Side-chain changes in a minibinder against the Era KH domain

The target was the KH type-2 domain of the GTPase Era from Syntrophus aciditrophicus.

Target sequence: THKEIPYSSAVVVDAFKEDEARNLIRISATINVEKESQKGIIIGKKGTMLKEIGTRARVDMEKFFATRIFLELFVRVRK

Starting binder sequence: SEFLKALLQFMIDNGAFEGGNLRVIREIIRLAKEYRKEQKKAGKTKEEIKAPLREFFKAVVAQFLIGKIRRVLN

Co-folded model of the target and the binder:
């Protein structure tokens, strides 16, 4: 296992758009992993792990930004 | 901006992205507001102020996601 995974398992925020009229921030981000096995872990069976990651991150972001968050996540293997 | 980079590092060091402390979050919001005021007082344009803050907020988003990913892969 990797106790100290380097920051190079990088997250790229593709879009960060404030919609003040709807009191909403729209965010798109890509999760870059090094191996196909890591991608499988992140997505999980029927996509359930990725949904859980998104939900937990959205809750934290809603607390930080004090705004509703629409979060769209993509996972890519980057060589 | 060196200040915003330092603020991000402060957040990381104080566990803001690991189940967030409301006191830390409130302090960060206060410091970001002070940054805005100071830049405006220094004559910076709206965009000169907004662009570094947007990049800071994108970095904050990335850090929240990285924390969740590490838990799954560790």
């Amino acid at each position: 296992t990797h106790k100290e995974i380097p920051y190079s398992s990088a997250v790229v925020v593709d879009a960060f758009k404030e919609d003040e009229a709807r009191n909403l921030i729209r965010i798109s981000a890509t999760i870059n992993v090094e191996k196909e096995s890591q991608k499988g872990i992140i997505i999980g069976k029927k996509g359930t792990m990725l949904k859980e990651i998104g939900t937990r991150a959205r809750v934290d972001m809603e607390k930080f930004f004090a705004t509703r968050i629409f979060l769209e996540l993509f996972v890519r293997v980057r060589k | 901006s060196e200040f915003l980079k330092a603020l991000l590092q402060f957040m990381i060091d104080n566990g803001a992205f690991e189940g967030g402390n409301l006191r830390v979050i409130r302090e960060i919001i206060r410091l970001a507001k002070e940054y805005r005021k100071e830049q405006k007082k220094a004559g910076k344009t709206k965009e000169e102020i907004k662009a570094p803050l947007r990049e800071f907020f994108k970095a904050v988003v990335a850090q929240f996601l990285i924390g969740k990913i590490r838990r799954v892969l560790n």

None of these binders was made or tested, so every structure and binding effect here is a prediction.

We began with three changes together in the binder's third helix: R54M, A62D and K68F. The predicted outcome was a large loss of affinity. In the starting design, binder Arg54 grazed target Phe16, Ala62 sat on target Val11, and Lys68 formed a salt bridge with target Asp60. The variant could not be placed reliably on the target, leaving no new contacts to inspect. Pressing a charged aspartate against valine may have been costly, but the blame could not be assigned. The starting design remained the parent sequence.

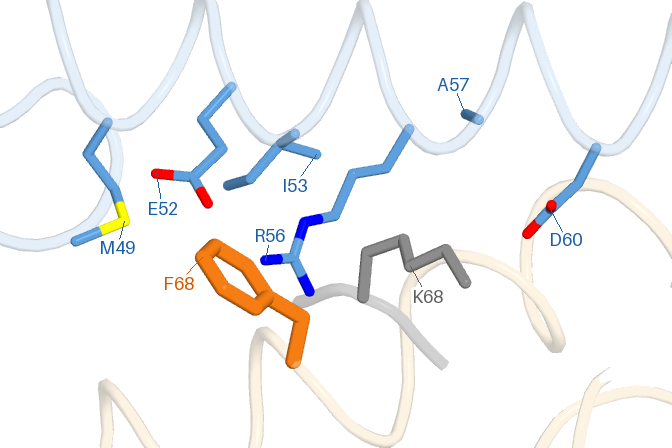
K68F is shown near target Ile53, Arg56, Ala57 and Asp60, with the old side chain gray, the new one orange and target residues blue. Each close-up shows one of several predicted models, with close polar atoms joined by dashes; the description keeps to bonds found in a majority of the models.

Round two tried V61F, also in helix three, and predicted binding went down. Binder Val61 had nestled among target Val13, Phe16, Ile27, Met61 and Phe65. Phenylalanine kept only Ile27 and Met61 of these and reached target Leu71, while binder Met11 and Ile28 came away from target Phe64. The ring was probably too bulky for this hollow, and the valine stayed.

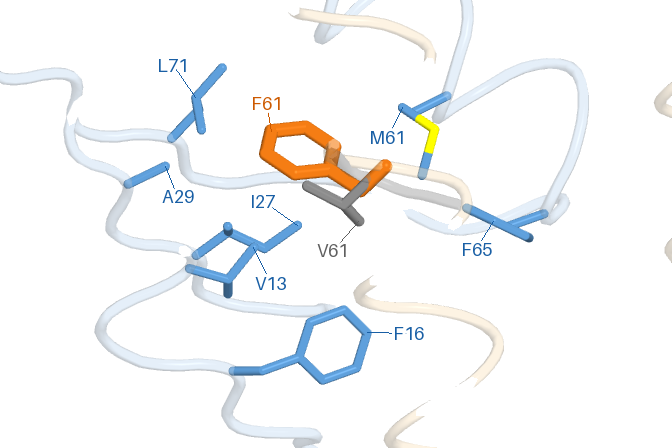
V61F is shown among target Val13, Phe16, Ile27, Met61, Phe65 and Leu71.

Round three combined I29L in helix two with L65V and R70E in helix three. The thing to know is that they left the modelled interaction about as strong as before. Binder Leu29 settled on target Phe64, which isoleucine had only brushed. Binder Val65 kept target Val11 and Leu73 but traded target Ala57 for Ile31, and position 70 had no steady partner either way. Small gains and losses may have cancelled. None of the changes was kept.

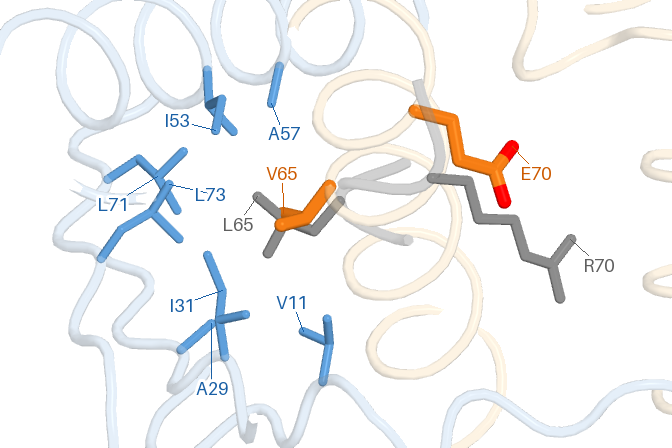
L65V and R70E are shown with target Val11, Ile31, Ala57 and Leu73.

The summary for round four, K68V in helix three, was a predicted improvement. Binder Lys68 had lain against target Arg56 and Ala57 while pairing with Asp60. Valine kept that packing and added target Ile53, and binder Arg71, previously close to the like charge of target Arg56, took over the salt bridge to Asp60. A compact nonpolar residue seemed to suit this spot, with the charge pairing left to a neighbour. K68V entered the parent sequence.

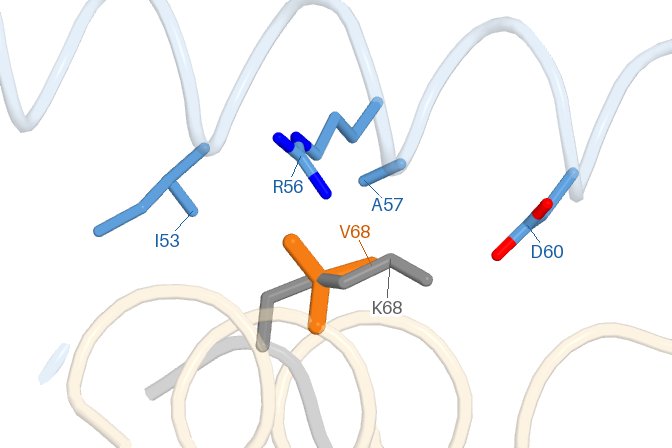
K68V is shown against target Ile53, Arg56, Ala57 and Asp60.

In round five, the F57Y mutant was expected to bind much as the parent sequence did. Either ring at this helix-three position lay against target Phe16, Phe64 and Phe65. The added hydroxyl apparently found nothing useful to do, and the change was set aside.

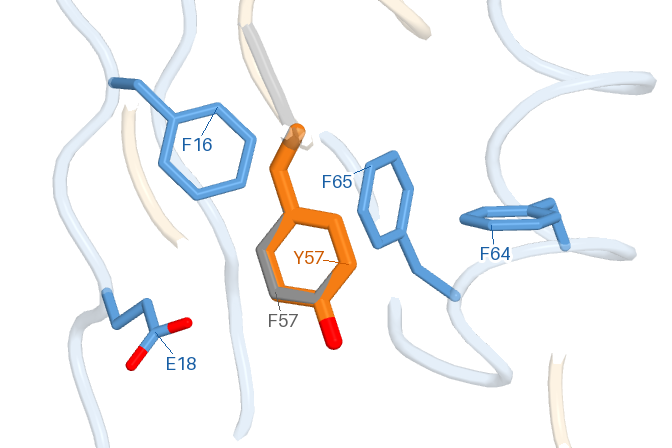
F57Y is shown beside target Phe16, Glu18, Phe64 and Phe65.

Swapped into the parent sequence in round six, V72L did not appreciably alter predicted binding. Near the end of helix three, leucine met the same target residues as valine: Met49, Glu52, Ile53 and Arg56. There seemed to be room for an extra carbon but no reward for it, and binder Val72 stayed.

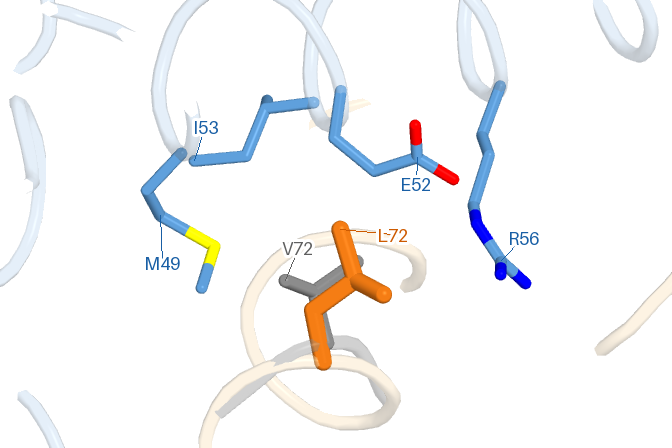
V72L is shown with target Met49, Glu52, Ile53 and Arg56.

For round seven, with I28A and I29N in helix two and F57Y in helix three, the predicted outcome was a gain of affinity. Binder Ala28 largely gave up the isoleucine's contact with target Phe64. Binder Asn29, however, packed against that residue and hydrogen-bonded to its backbone, where Ile29 had only grazed it. Binder Tyr57 kept the same aromatic partners, while binder Ile25 reached target Lys63 and binder Phe56 reached target Phe64. Since F57Y alone had been neutral, the helix-two changes were the likelier source, perhaps through the hydrogen bond, though neither was tried alone. All three were carried forward.

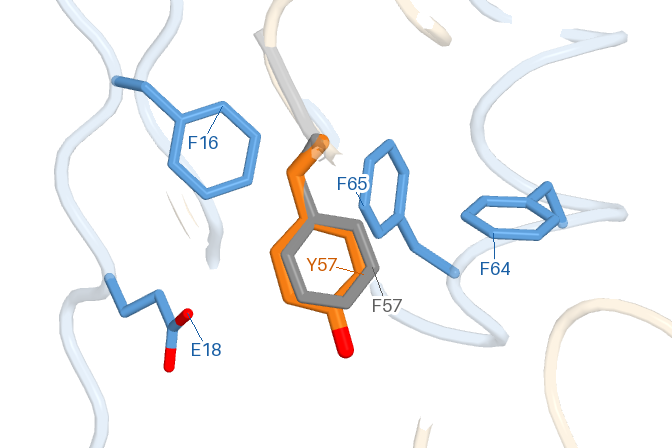
F57Y is shown with target Phe16, Glu18, Phe64 and Phe65.

Round eight brought V68A, and predicted binding stayed put. Alanine still touched target Ile53, Arg56 and Ala57, although binder Arg71 came near the like charge of target Arg56. Together with round four, this suggested that either small nonpolar side chain could serve here. The parent sequence kept Val68.

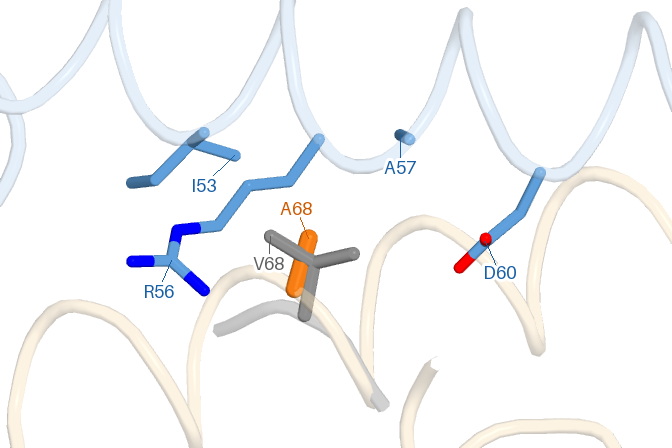
V68A is shown against target Ile53, Arg56, Ala57 and Asp60.

Round nine moved to the binder's first helix with M11V. The thing to know about this change is that it greatly weakened the modelled interaction. Methionine had reached target Phe64, whereas valine made no lasting contact with the target, and binder Phe56 lost its hold on that ring too. A short, branched residue probably could not span the distance, and may also have disturbed the packing between the binder's helices. Met11 was retained.

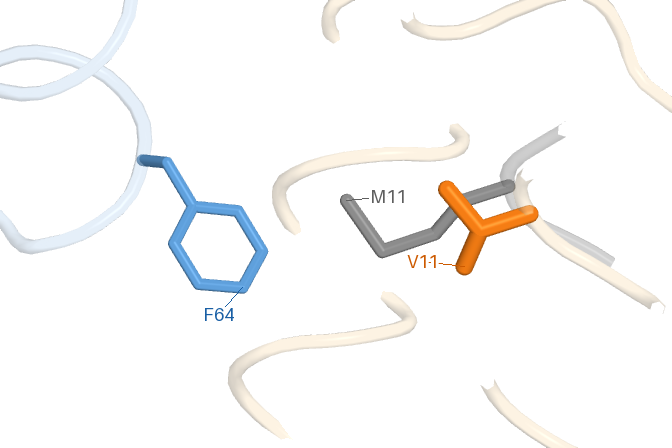
M11V is shown with target Phe64.

Round ten joined L22Y and A28M in helix two with N74Y at the binder's tail. In sum, it was a predicted setback. Binder Tyr22 kept the leucine's contact with target Lys63 and added a hydrogen bond to target Asp60. Binder Met28, like alanine, only skimmed target Phe64, and Tyr74 lost the asparagine's faint contact with target Lys3 and Glu4. These contacts did not explain the result, but a new hydrogen bond was evidently no guarantee of progress. The set was dropped.

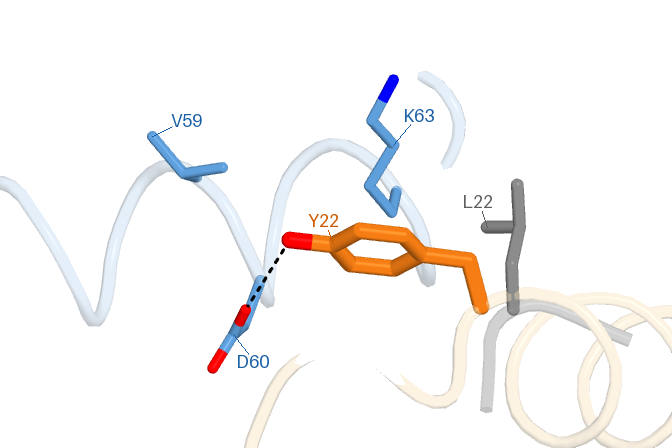
L22Y is shown near target Val59, Asp60 and Lys63.

In round eleven, the I66K mutant was expected to bind about as avidly as the parent sequence. Both side chains at this helix-three position leaned on target Val11. The lysine's carbon chain could plausibly stand in for isoleucine while its charge stayed in water. Binder Ile66 remained.

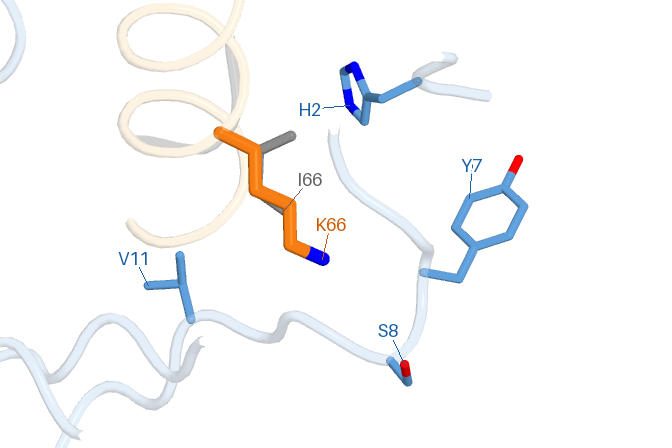
I66K is shown beside target His2, Tyr7, Ser8 and Val11.

Introduced into helix three in round twelve, V60Y severely impaired predicted binding. Binder Val60 had rested on target Phe64, and tyrosine touched both that ring and target Phe65. Elsewhere, though, binder Leu22 and Ile25 lost target Lys63, and binder Phe56 lost target Phe64. The larger side chain may have wedged helix two away from the target, so that a local gain cost packing all around it. The change was rejected.

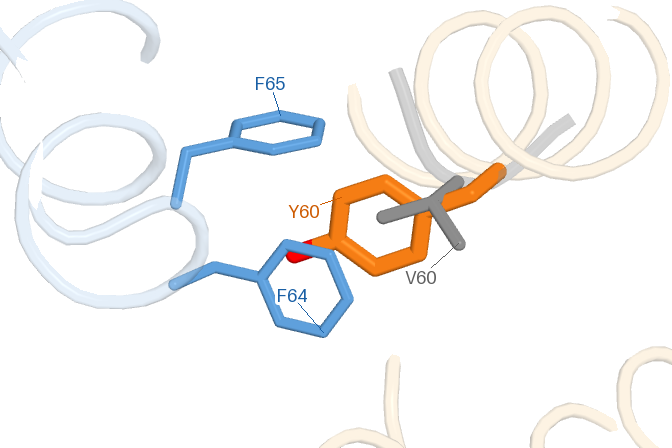
V60Y is shown against target Phe64 and Phe65.

For A28V, K58E and V72L in round thirteen, the predicted outcome was essentially no change in affinity. Binder Val28 packed more fully on target Phe64 than alanine had, and Leu72 again matched the valine's contacts. Binder Glu58 lay on target Val13 and Phe16 just as lysine had, hinting that the carbon chain mattered more there than the charge. Binder Arg54 also gained packing and a backbone hydrogen bond at target Phe16, without net benefit. The parent sequence stood.

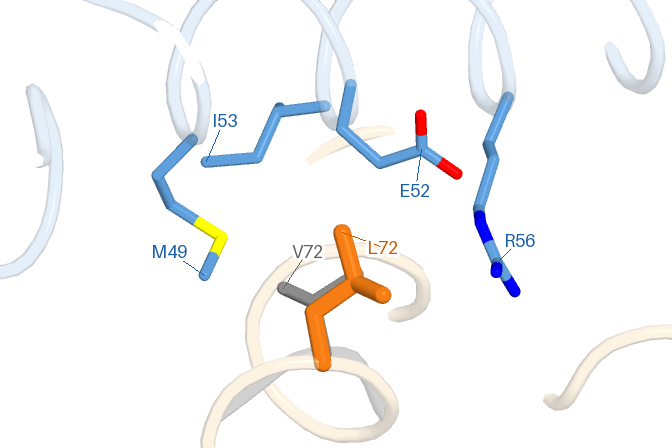
V72L is shown among target Met49, Glu52, Ile53 and Arg56.

With L73Q at the end of helix three in round fourteen, computed binding held steady. Binder Leu73 had covered target Ile41 and Met49, whereas glutamine merely brushed target Ile42. This packing at the edge of the interface apparently contributed little. The change was not carried forward.

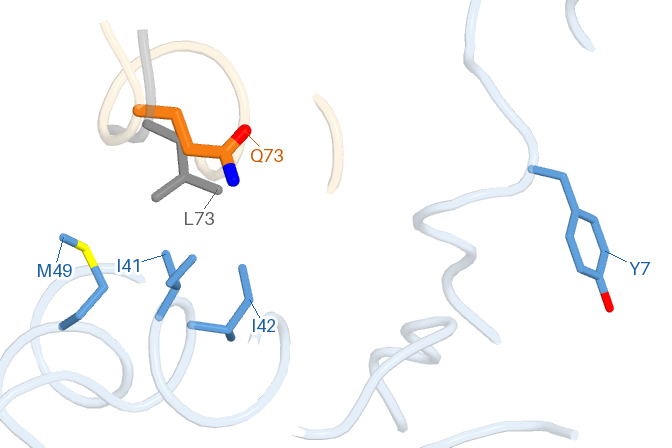
L73Q is shown near target Tyr7, Ile41, Ile42 and Met49.

The thing to know about I66V, in round fifteen, is that it left the predicted strength of the interaction alone. Valine kept the isoleucine's contact with target Val11 and added target Tyr7 and Ser8. With isoleucine, lysine and valine all faring alike, binder position 66 looked permissive, and the parent sequence was unchanged.

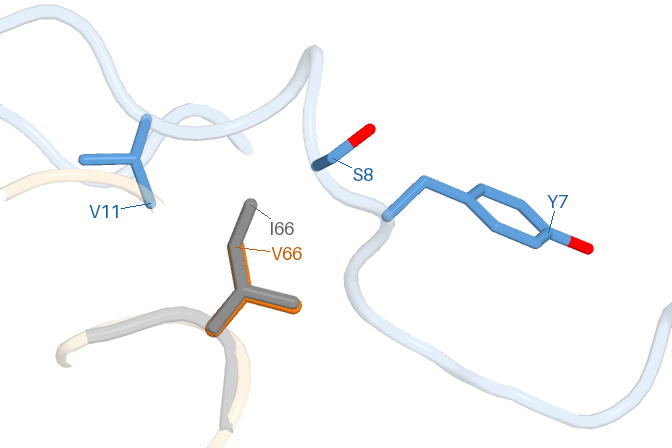
I66V is shown with target Tyr7, Ser8 and Val11.

The summary for R70F, in round sixteen, was a change predicted to be neutral. In helix three, binder Arg70 had rested against target Ile5, while phenylalanine only grazed target Tyr7. The ring seemed to find no pocket, and the lost contact seemed to cost little. The arginine stayed.

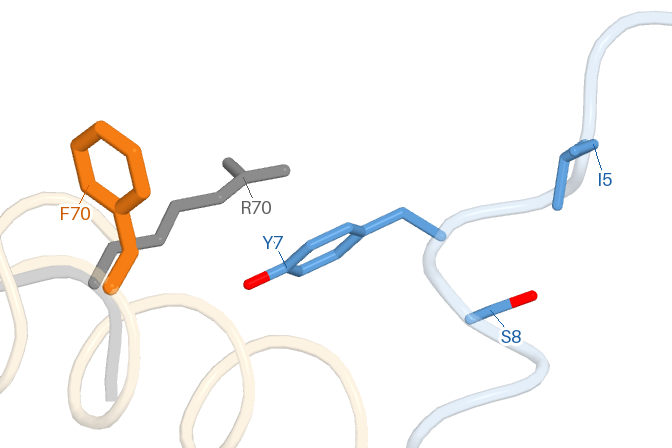
R70F is shown beside target Ile5, Tyr7 and Ser8.

In round seventeen, the mutant carrying R54Y, K58L and V60Q in helix three was expected to bind far less avidly than the parent sequence. Binder Tyr54 packed on target Phe16, which arginine had scarcely reached. Binder Leu58 kept target Val13 and Phe16, and Gln60 kept target Phe64. However, binder Ile25 lost target Lys63, and binder Leu65 lost target Met61. Suspicion fell on V60Q, because glutamine, like tyrosine in round twelve, is larger and more polar than valine, but it was not tried alone. None of the three was kept.

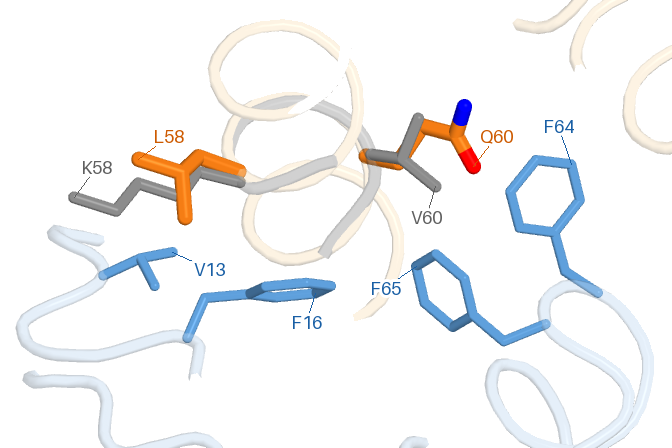
K58L and V60Q are shown with target Val13, Phe16, Phe64 and Phe65.

The best design overall was therefore the one from round seven, carrying I28A, I29N, F57Y and K68V. It was predicted to bind far better than the starting design.

Final binder sequence: SEFLKALLQFMIDNGAFEGGNLRVIREANRLAKEYRKEQKKAGKTKEEIKAPLREFYKAVVAQFLIGVIRRVLN

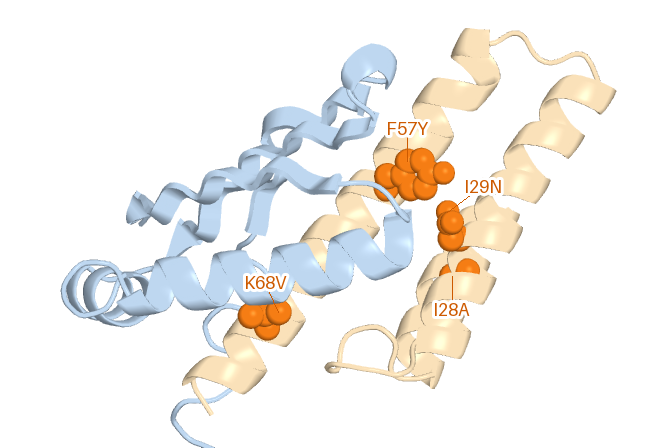
The whole final complex is shown with the target pale blue, the binder pale orange and the side chains that differ from the start as orange spheres.

So what did this target want from a binder? The predictions favored a close, mostly nonpolar fit around target Phe64, built from all three binder helices. That meant a long methionine at 11, a compact valine at 60 and either phenylalanine or tyrosine at 57, supported by binder Ile25, Phe56 and Phe64. The best design also used Asn29 to hydrogen-bond to the target backbone, although its separate contribution was unresolved.

Along the binder's third helix, the predictions favored valine at 61 in the hydrophobic hollow, and valine or alanine at 68 against target Ile53 and Ala57, with binder Arg71 supplying the salt bridge to target Asp60. Aliphatic side chains at binder positions 65, 69 and 72 completed that face, while 66, 70 and 73 tolerated quite different chemistry.

The predictions argued against shortening binder Met11 to valine and against bulky rings at 60 or 61. Less certainly, because these came with other changes, they also disfavored glutamine at 60, aspartate at 62 and phenylalanine at 68.